Shaping a nanobody against a Bacillus XRE family regulator

A glutamate on a helix near the start of the target chain stands out at this site: in the starting model, an arginine and three aromatic rings from the binder gather around it. The target is an XRE family transcriptional regulator from Bacillus, possibly a single domain of it, and the binder is a nanobody. All structures here are computed, and the verdict on whether a change strengthens, weakens or maintains binding also comes from calculation, with nothing measured.

Target sequence: MAVKMTTEELDVKKAHNEATRERYLAYKEKHGVSNAAFAVRAGFSRGTIQNWLARKFDFSHQSLEHIQHYLGCIHDKLEDINS

Starting nanobody: QVQLVESGGGLVQAGGSLRLSCAASGRLSGIDLMGWFRQAPGKEREFVAAIFGFIDSAYYADSVKGRFTISRDNAKNTVYLQMNSLKPEDTAVYYCAAIELTSSVSPDRPIDFYWGQGTQVTVSS

Computed backbone of the complex, before any changes:
Amino acid sequence: MAVKMTTEELDVKKAHNEATRERYLAYKEKHGVSNAAFAVRAGFSRGTIQNWLARKFDFSHQSLEHIQHYLGCIHDKLEDINS
Amino acid sequence: QVQLVESGGGLVQAGGSLRLSCAASGRLSGIDLMGWFRQAPGKEREFVAAIFGFIDSAYYADSVKGRFTISRDNAKNTVYLQMNSLKPEDTAVYYCAAIELTSSVSPDRPIDFYWGQGTQVTVSS
Repeated sequence: MAVKMTTEELDVKKAHNEATRERYLAYKEKHGVSNAAFAVRAGFSRGTIQNWLARKFDFSHQSLEHIQHYLGCIHDKLEDINS
Repeated sequence: QVQLVESGGGLVQAGGSLRLSCAASGRLSGIDLMGWFRQAPGKEREFVAAIFGFIDSAYYADSVKGRFTISRDNAKNTVYLQMNSLKPEDTAVYYCAAIELTSSVSPDRPIDFYWGQGTQVTVSS
């Protein structure tokens, strides 16, 4: 039997997706990457990011954490920058 | 166990402002985001705003966008909701929520919510 999501769970999934879209668009503008190039780098098919940005689907929380890892990797590593 | 304590609610005139605080304590490892929900009498609890952990991103319900601002003080484990241009329809009990997103093989599994006791916000016309 499939687990039925509550209204609050659906709201959080939508919020997580929209926050990640905003961060991705800022990352894309800053680094000049194409949607297809990012999709392949993150392990998705070439059209996946474009369709996600068009709101044709929402990612799971796990996939969003995967995407955010690629968006935040440089930021997290910079916290230990005394070289 | 996560404990959440809301404060800052009260009575305010329409057009006014309030700042809600939510102090989190206890076992905070595993909490991915914090946010605010509200429930008016006779209505379902509805999403207001959330702020995500280390990515420092925020998302707002359409009804409050541009009027409310969520922020986080990482040093105090406290989340704030600045509510400006308040309207009578903002009257509700405001609940702070801490949310643990489950990393599992079944991405549609329910996530864990930890709720505060709520703080009343009343906006008079």

Residues are numbered sequentially along each chain, without an antibody numbering scheme. That glutamate is the target's Glu8, which forms a salt bridge with the binder's Arg45 and lies against its Phe37, Phe113 and Trp115. Every change below is made in the binder's CDR2 or CDR3 loop, and each design is compared with the current lead, initially the starting nanobody.

What happens when Thr102 goes to Ile and Ser103 to Leu, both in CDR3? Predicted affinity is essentially unchanged, and the starting design stays in the lead. Neither original residue holds a steady contact with the target. Ile102 makes none either, while Leu103 reaches the target's Glu65. A leucine can rest on the carbon stem of a glutamate but offers nothing to its charge, which may be why the new contact brings no clear gain.

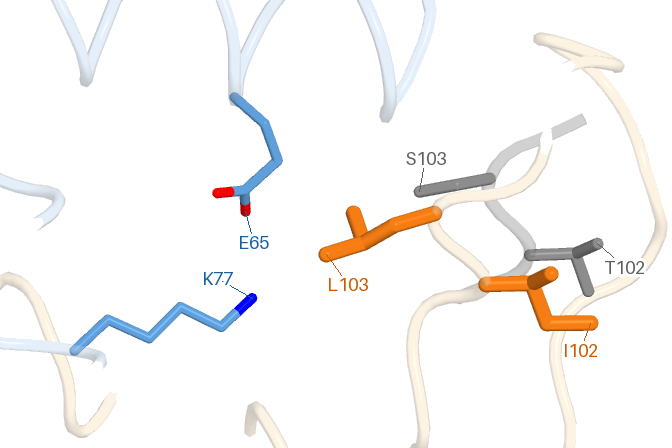
Thr102 to Ile and Ser103 to Leu near target Glu65 and Lys77, with old side chains in gray, new ones in orange and target residues in blue. Only one of the repeated predictions is pictured each time, with dashes for its possible hydrogen bonds; the description keeps to bonds found in a majority of the models.

How does Ser103 to Leu fare alongside Asp56 to Gly in CDR2? This pair is predicted to destabilize the complex severely. The design has no reliable pose, although neither original residue touches the target steadily. Since Leu103 is tolerated in the previous design, suspicion falls on Gly56. The contacts do not explain the loss, but glycine may loosen the loop.

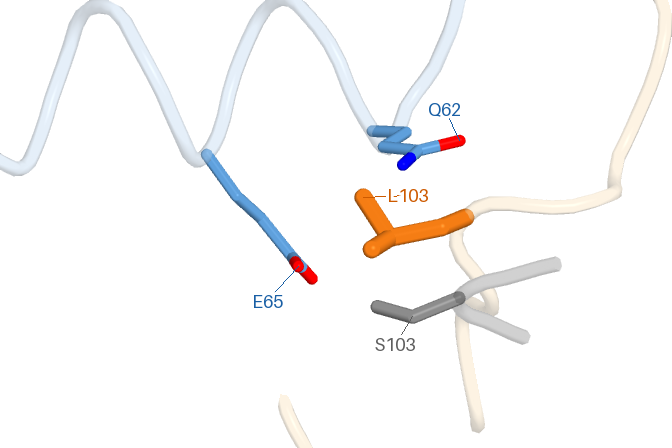
Ser103 to Leu, overlaid on the lead's pose, with target Gln62 and Glu65.

What about Phe52 to Trp with Tyr59 to Phe, both in CDR2? The predicted effect is negative. Phe52 lies across the target's Ala15, His16 and Ala19, whereas Trp52 keeps only His16. Phe59 still meets Ala15 and Glu18, as the tyrosine does. Alanines leave a shallow helix surface on which a ring can lie closely, and the larger indole may fit it less well. The missing hydroxyl at 59 could also contribute.

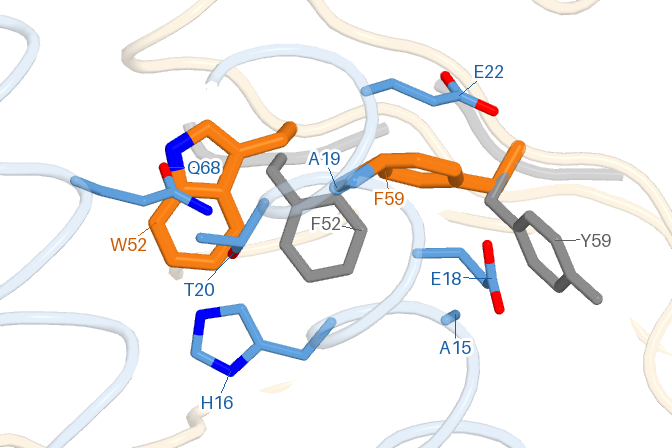
Phe52 to Trp and Tyr59 to Phe beside target Ala15, His16, Glu18 and Ala19.

In CDR3, what follows from Pro107 to Arg and Phe113 to Tyr? Together they are expected to reduce affinity sharply, and the model cannot place the binder with confidence. Pro107 only grazes the target's Ser60, but Phe113 nestles against Glu8, Glu9 and Val12. An added hydroxyl could crowd that spot, or arginine could disturb a loop shaped by proline.

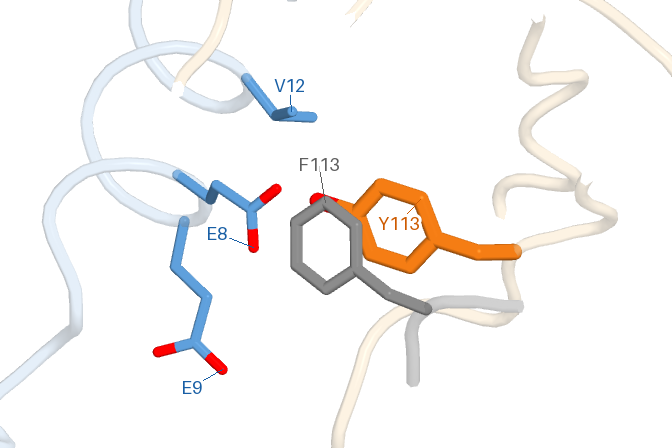
Phe113 to Tyr with target Glu8, Glu9 and Val12.

Suppose Tyr59 goes to Phe while Phe113 goes to Leu? This design is expected to hurt badly. No dependable pose emerges. Phe59 keeps its contacts when paired with Trp52, so Leu113 is the likelier cause. Leucine is hydrophobic too, but lacks the broad, flat face that phenylalanine spreads over the target's Val12 and two glutamate stems.

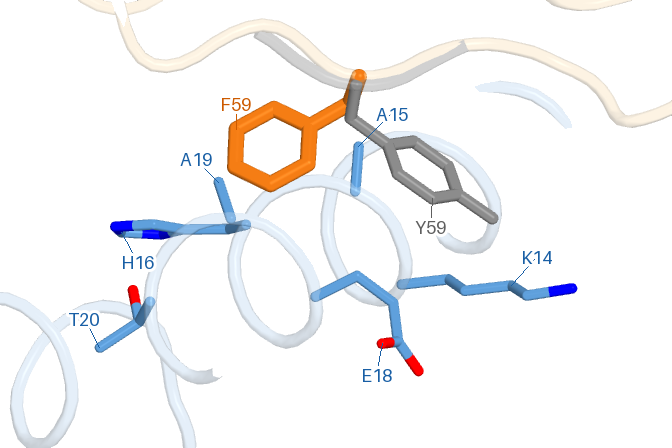
Tyr59 to Phe, overlaid on the lead's pose, near target Ala15 and Glu18.

What comes of Phe52 to Ser with Tyr59 to Trp? Affinity is expected to fall, and the binder's position becomes uncertain. The two original rings share the target's Ala15 and together cover the helix out to Ala19. Serine is too small and polar to replace the first, and a bigger ring at 59 apparently does not compensate.

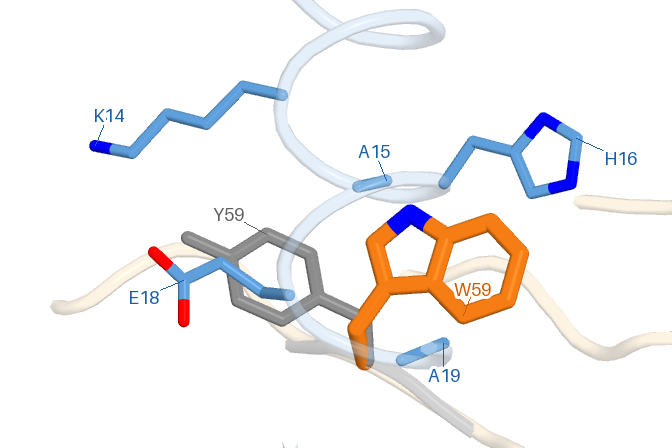
Tyr59 to Trp, overlaid on the lead's pose, near target Ala15, Glu18 and Ala19.

How do Phe52 to Thr and Phe113 to Val perform together? The predicted effect is strongly negative. Short, branched side chains replace rings on two stretches of the same target helix, one around Val12 and the other around His16, and no trustworthy pose remains. Lost surface coverage is a plausible cause, though the share of each change is unknown.

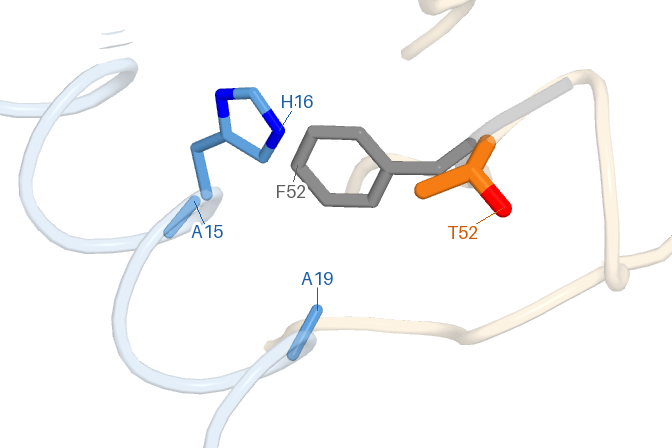
Phe52 to Thr, overlaid on the lead's pose, with target Ala15, His16 and Ala19.

What is the effect of Ile55 to Gly in CDR2 and Pro107 to Ala in CDR3? They are predicted to stabilize the complex greatly, and this design becomes the current lead. Ile55 rests on the target's Arg23 and Pro107 brushes Ser60, yet neither replacement makes a steady contact. The gains appear next door: the binder's Asp56 now forms a salt bridge with Arg23, and its Ser57 hydrogen-bonds to the backbone of Ala19. The binder's Ile111, meanwhile, loses touch with Val12.

Removing the isoleucine may give CDR2 the room and flexibility to present a negative charge to the arginine. Ala107 arrives in the same step, however, so neither change can claim the credit alone.

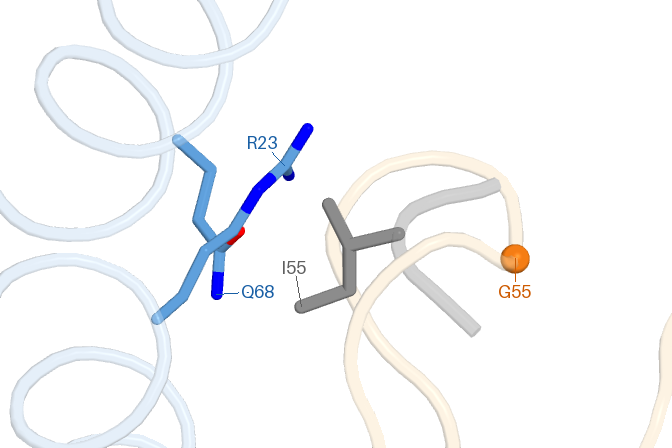
Ile55 to Gly with target Arg23 and Gln68.

On this new background, what do Gly53 to Thr and Asp56 to Ile do in CDR2? They are expected to reduce affinity steeply. Ile56 cannot form a salt bridge and only skims the target's Arg23. Position 53 trades glancing contacts with Arg23 and Gln68 for one with His75. The whole pose moves: the binder's Ile111 regains Val12, but its Leu33 leaves His16, Phe37 leaves Val12 and Phe52 leaves Ala15. Both the lost charge pair and the extra bulk at 53 could be responsible.

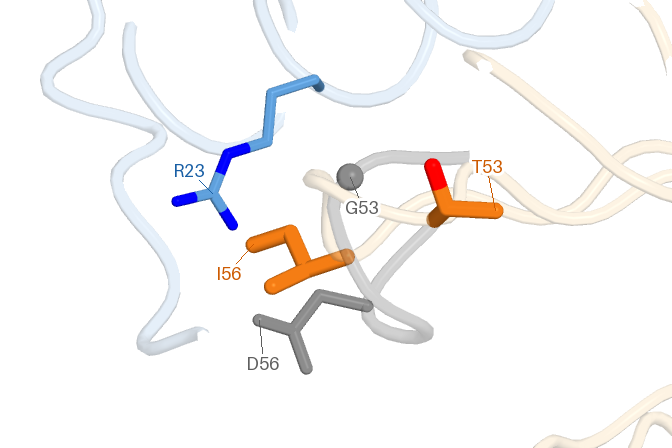
Gly53 to Thr and Asp56 to Ile near target Arg23, with the old binder overlaid on the new pose.

Where do Ala58 to Tyr in CDR2 and Ile111 to Leu in CDR3 take the design? This combination is expected to hurt. Ala58 lightly touches the target's Ala19 and Glu22, and the much larger tyrosine merely grazes Ala19. Leu111 adds Glu9 and Val12 to the His61 contact of the isoleucine. The contacts do not explain the decline, and they show that touching more residues need not improve a prediction.

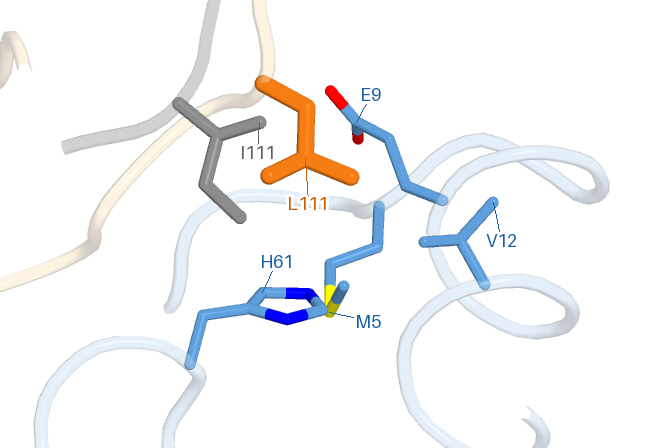
Ile111 to Leu among target Met5, Glu9, Val12 and His61.

What if Arg109 goes to Phe and Phe113 to Lys, both in CDR3? The complex is predicted to be heavily destabilized, with no convincing pose. In the current lead, Arg109 leans on the target's Val3. Lysine at 113 might seem a match for the target's Glu8 and Glu9, but it gives up the ring and puts a charge beside nonpolar Val12. Losing the arginine may add to the cost.

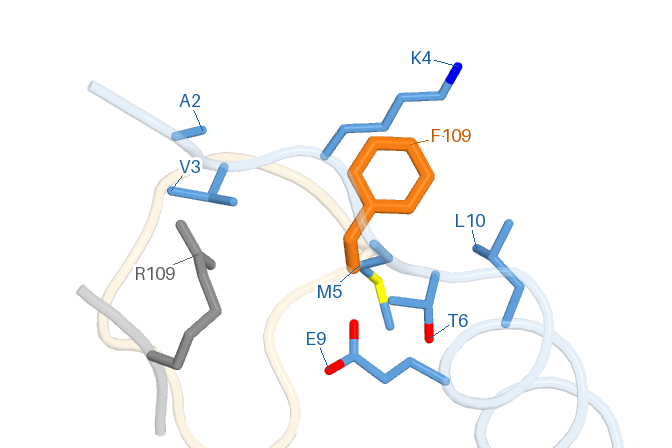
Arg109 to Phe, overlaid on the lead's pose, near target Val3, Met5 and Glu9.

Staying in CDR3, how about Leu101 to Ile and Ile111 to Val? These changes are expected to enhance affinity, and the design takes over as the current lead. Ile101 retains the leucine's contacts with the target's His61 and Glu65. Val111 keeps His61 and picks up Glu9. Both new residues branch close to the backbone, and their compact shapes may seat the loop more snugly around the histidine, though their separate effects are unresolved.

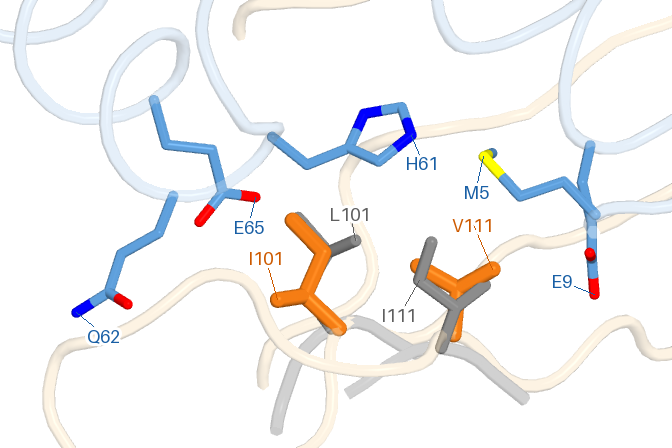
Leu101 to Ile and Ile111 to Val with target Glu9, His61 and Glu65.

What results from Phe52 to Ile with Tyr59 to Asp? The predicted effect is negative and large. Both CDR2 rings over the target's Ala15 are gone, and the model finds no settled arrangement. Isoleucine offers a different shape from phenylalanine, while aspartate brings a negative charge toward the target's Glu18, where repulsion is likely.

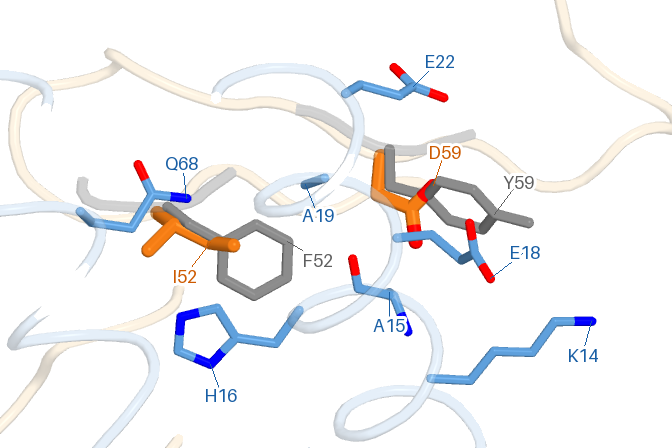
Phe52 to Ile and Tyr59 to Asp, overlaid on the lead's pose, near target Ala15, His16, Glu18 and Ala19.

How does the design respond to Ser57 to Ala together with Ile101 back to Leu? A major drop in affinity is expected. Ser57 hydrogen-bonds to the target's Gln68 and the backbone of Ala19, whereas alanine has no hydroxyl and only brushes Ala19. The pose shifts, bringing the binder's Phe54 onto Gln68 and taking its Leu33 off His61. Leu101 keeps His61 and Glu65 and is present in earlier leads, so the lost hydrogen bonds seem the main cause.

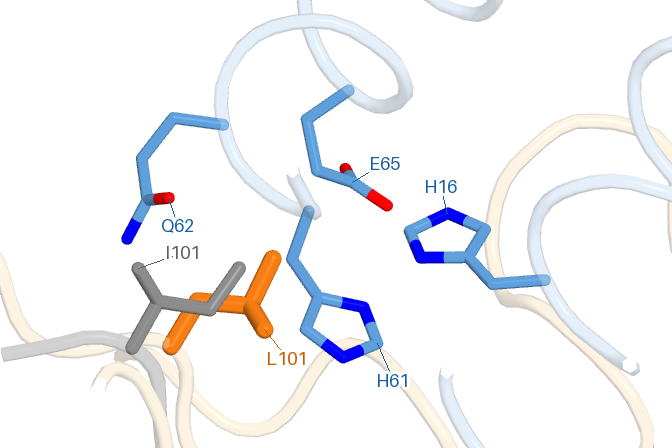
Ile101 to Leu with target His16, His61, Gln62 and Glu65.

What does Tyr59 to Val bring when joined by Phe113 to Tyr? The pair is expected to hurt considerably, and the pose is unreliable. Valine probably cannot span the target's Ala15 and Glu18 as tyrosine does. Tyr113 now appears with a second partner change and a similar outcome, which strengthens the suspicion that its hydroxyl is unwelcome.

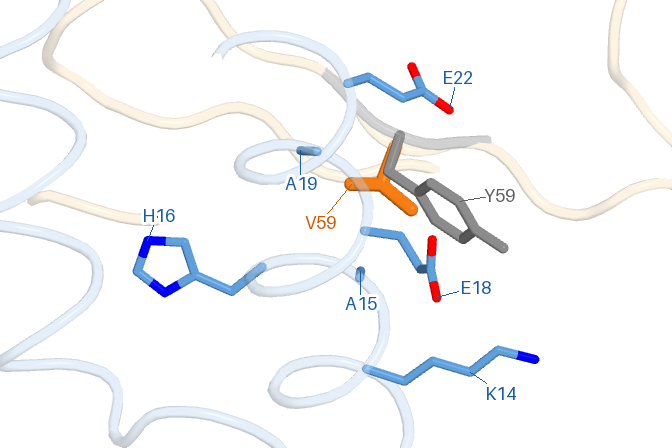
Tyr59 to Val, overlaid on the lead's pose, near target Ala15 and Glu18.

And Arg109 to Asn with Phe113 to Ser? These are predicted to destabilize the complex drastically, leaving no credible pose. Arg109 has no steady target contact in the current lead, while Phe113 still covers Glu8, Glu9 and Val12. Serine would leave much of that patch bare, making it the more probable cause.

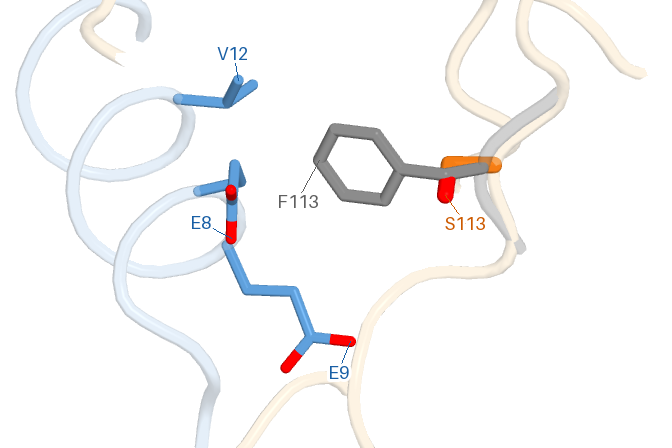
Phe113 to Ser, overlaid on the lead's pose, with target Glu8, Glu9 and Val12.

What happens with Tyr59 to Ile and Ile101 to Val? Affinity is expected to be much reduced, and the binder cannot be positioned reliably. Position 59 loses its ring against the target's Ala15 and Glu18, and position 101 becomes one carbon smaller beside His61 and Glu65. The ring is the bigger chemical loss, but either change could matter.

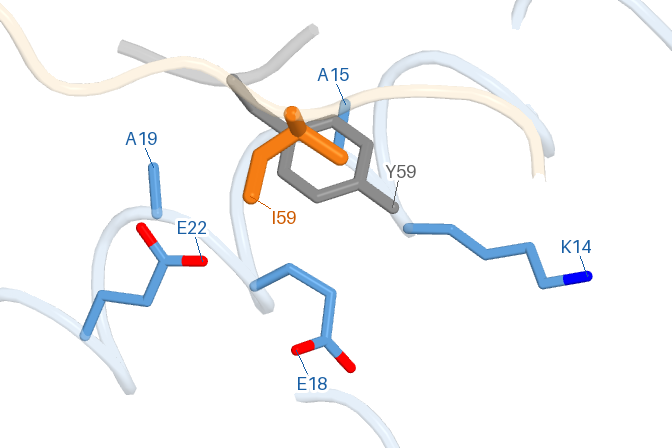
Tyr59 to Ile near target Lys14, Ala15, Glu18 and Ala19.

The best design overall carries Ile55 to Gly, Leu101 to Ile, Pro107 to Ala and Ile111 to Val. It has a confidently modelled interface and is predicted to bind much more strongly than the starting nanobody.

Final nanobody: QVQLVESGGGLVQAGGSLRLSCAASGRLSGIDLMGWFRQAPGKEREFVAAIFGFGDSAYYADSVKGRFTISRDNAKNTVYLQMNSLKPEDTAVYYCAAIEITSSVSADRPVDFYWGQGTQVTVSS

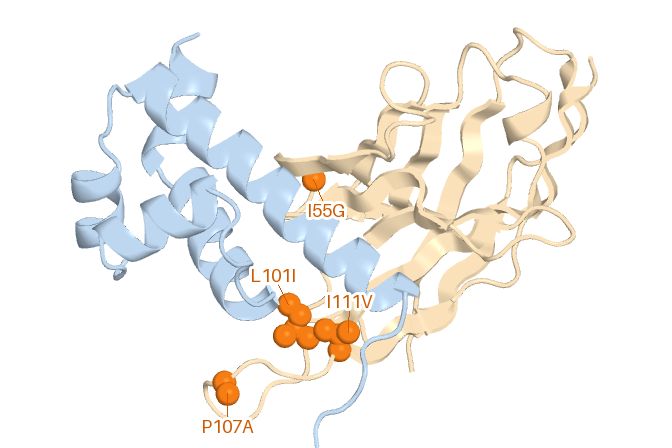
The whole final complex, with the target in pale blue, the binder in pale orange and side chains that differ from the start as orange spheres.

Against this target, the predictions favor aromatic rings laid along the helix that runs from Glu8 to Arg23. The binder's Phe113 covers Glu8, Glu9 and Val12, its Phe52 covers Ala15, His16 and Ala19, and its Tyr59 covers Ala15 and Glu18. Every design that alters one of these is predicted to bind less well, even with another aromatic residue, although always alongside a second change. The binder's Leu33, Phe37, Arg45, Phe47, Ile99 and Trp115 also meet this helix but remain untested, as does relieving the like charges of its Asp32 and the target's Glu65.

Near the target's Arg23, the predictions favor glycine at binder position 55, an acidic side chain at 56 for the salt bridge, and a small hydroxyl at 57 to bond with Gln68 and the Ala19 backbone. Around the target's His61, they favor compact, branched hydrophobic residues, Ile101 and Val111, in a loop that also carries Ala107. They argue against replacing the three rings, stripping the polar groups from 56 and 57, or adding bulk simply to gain contacts.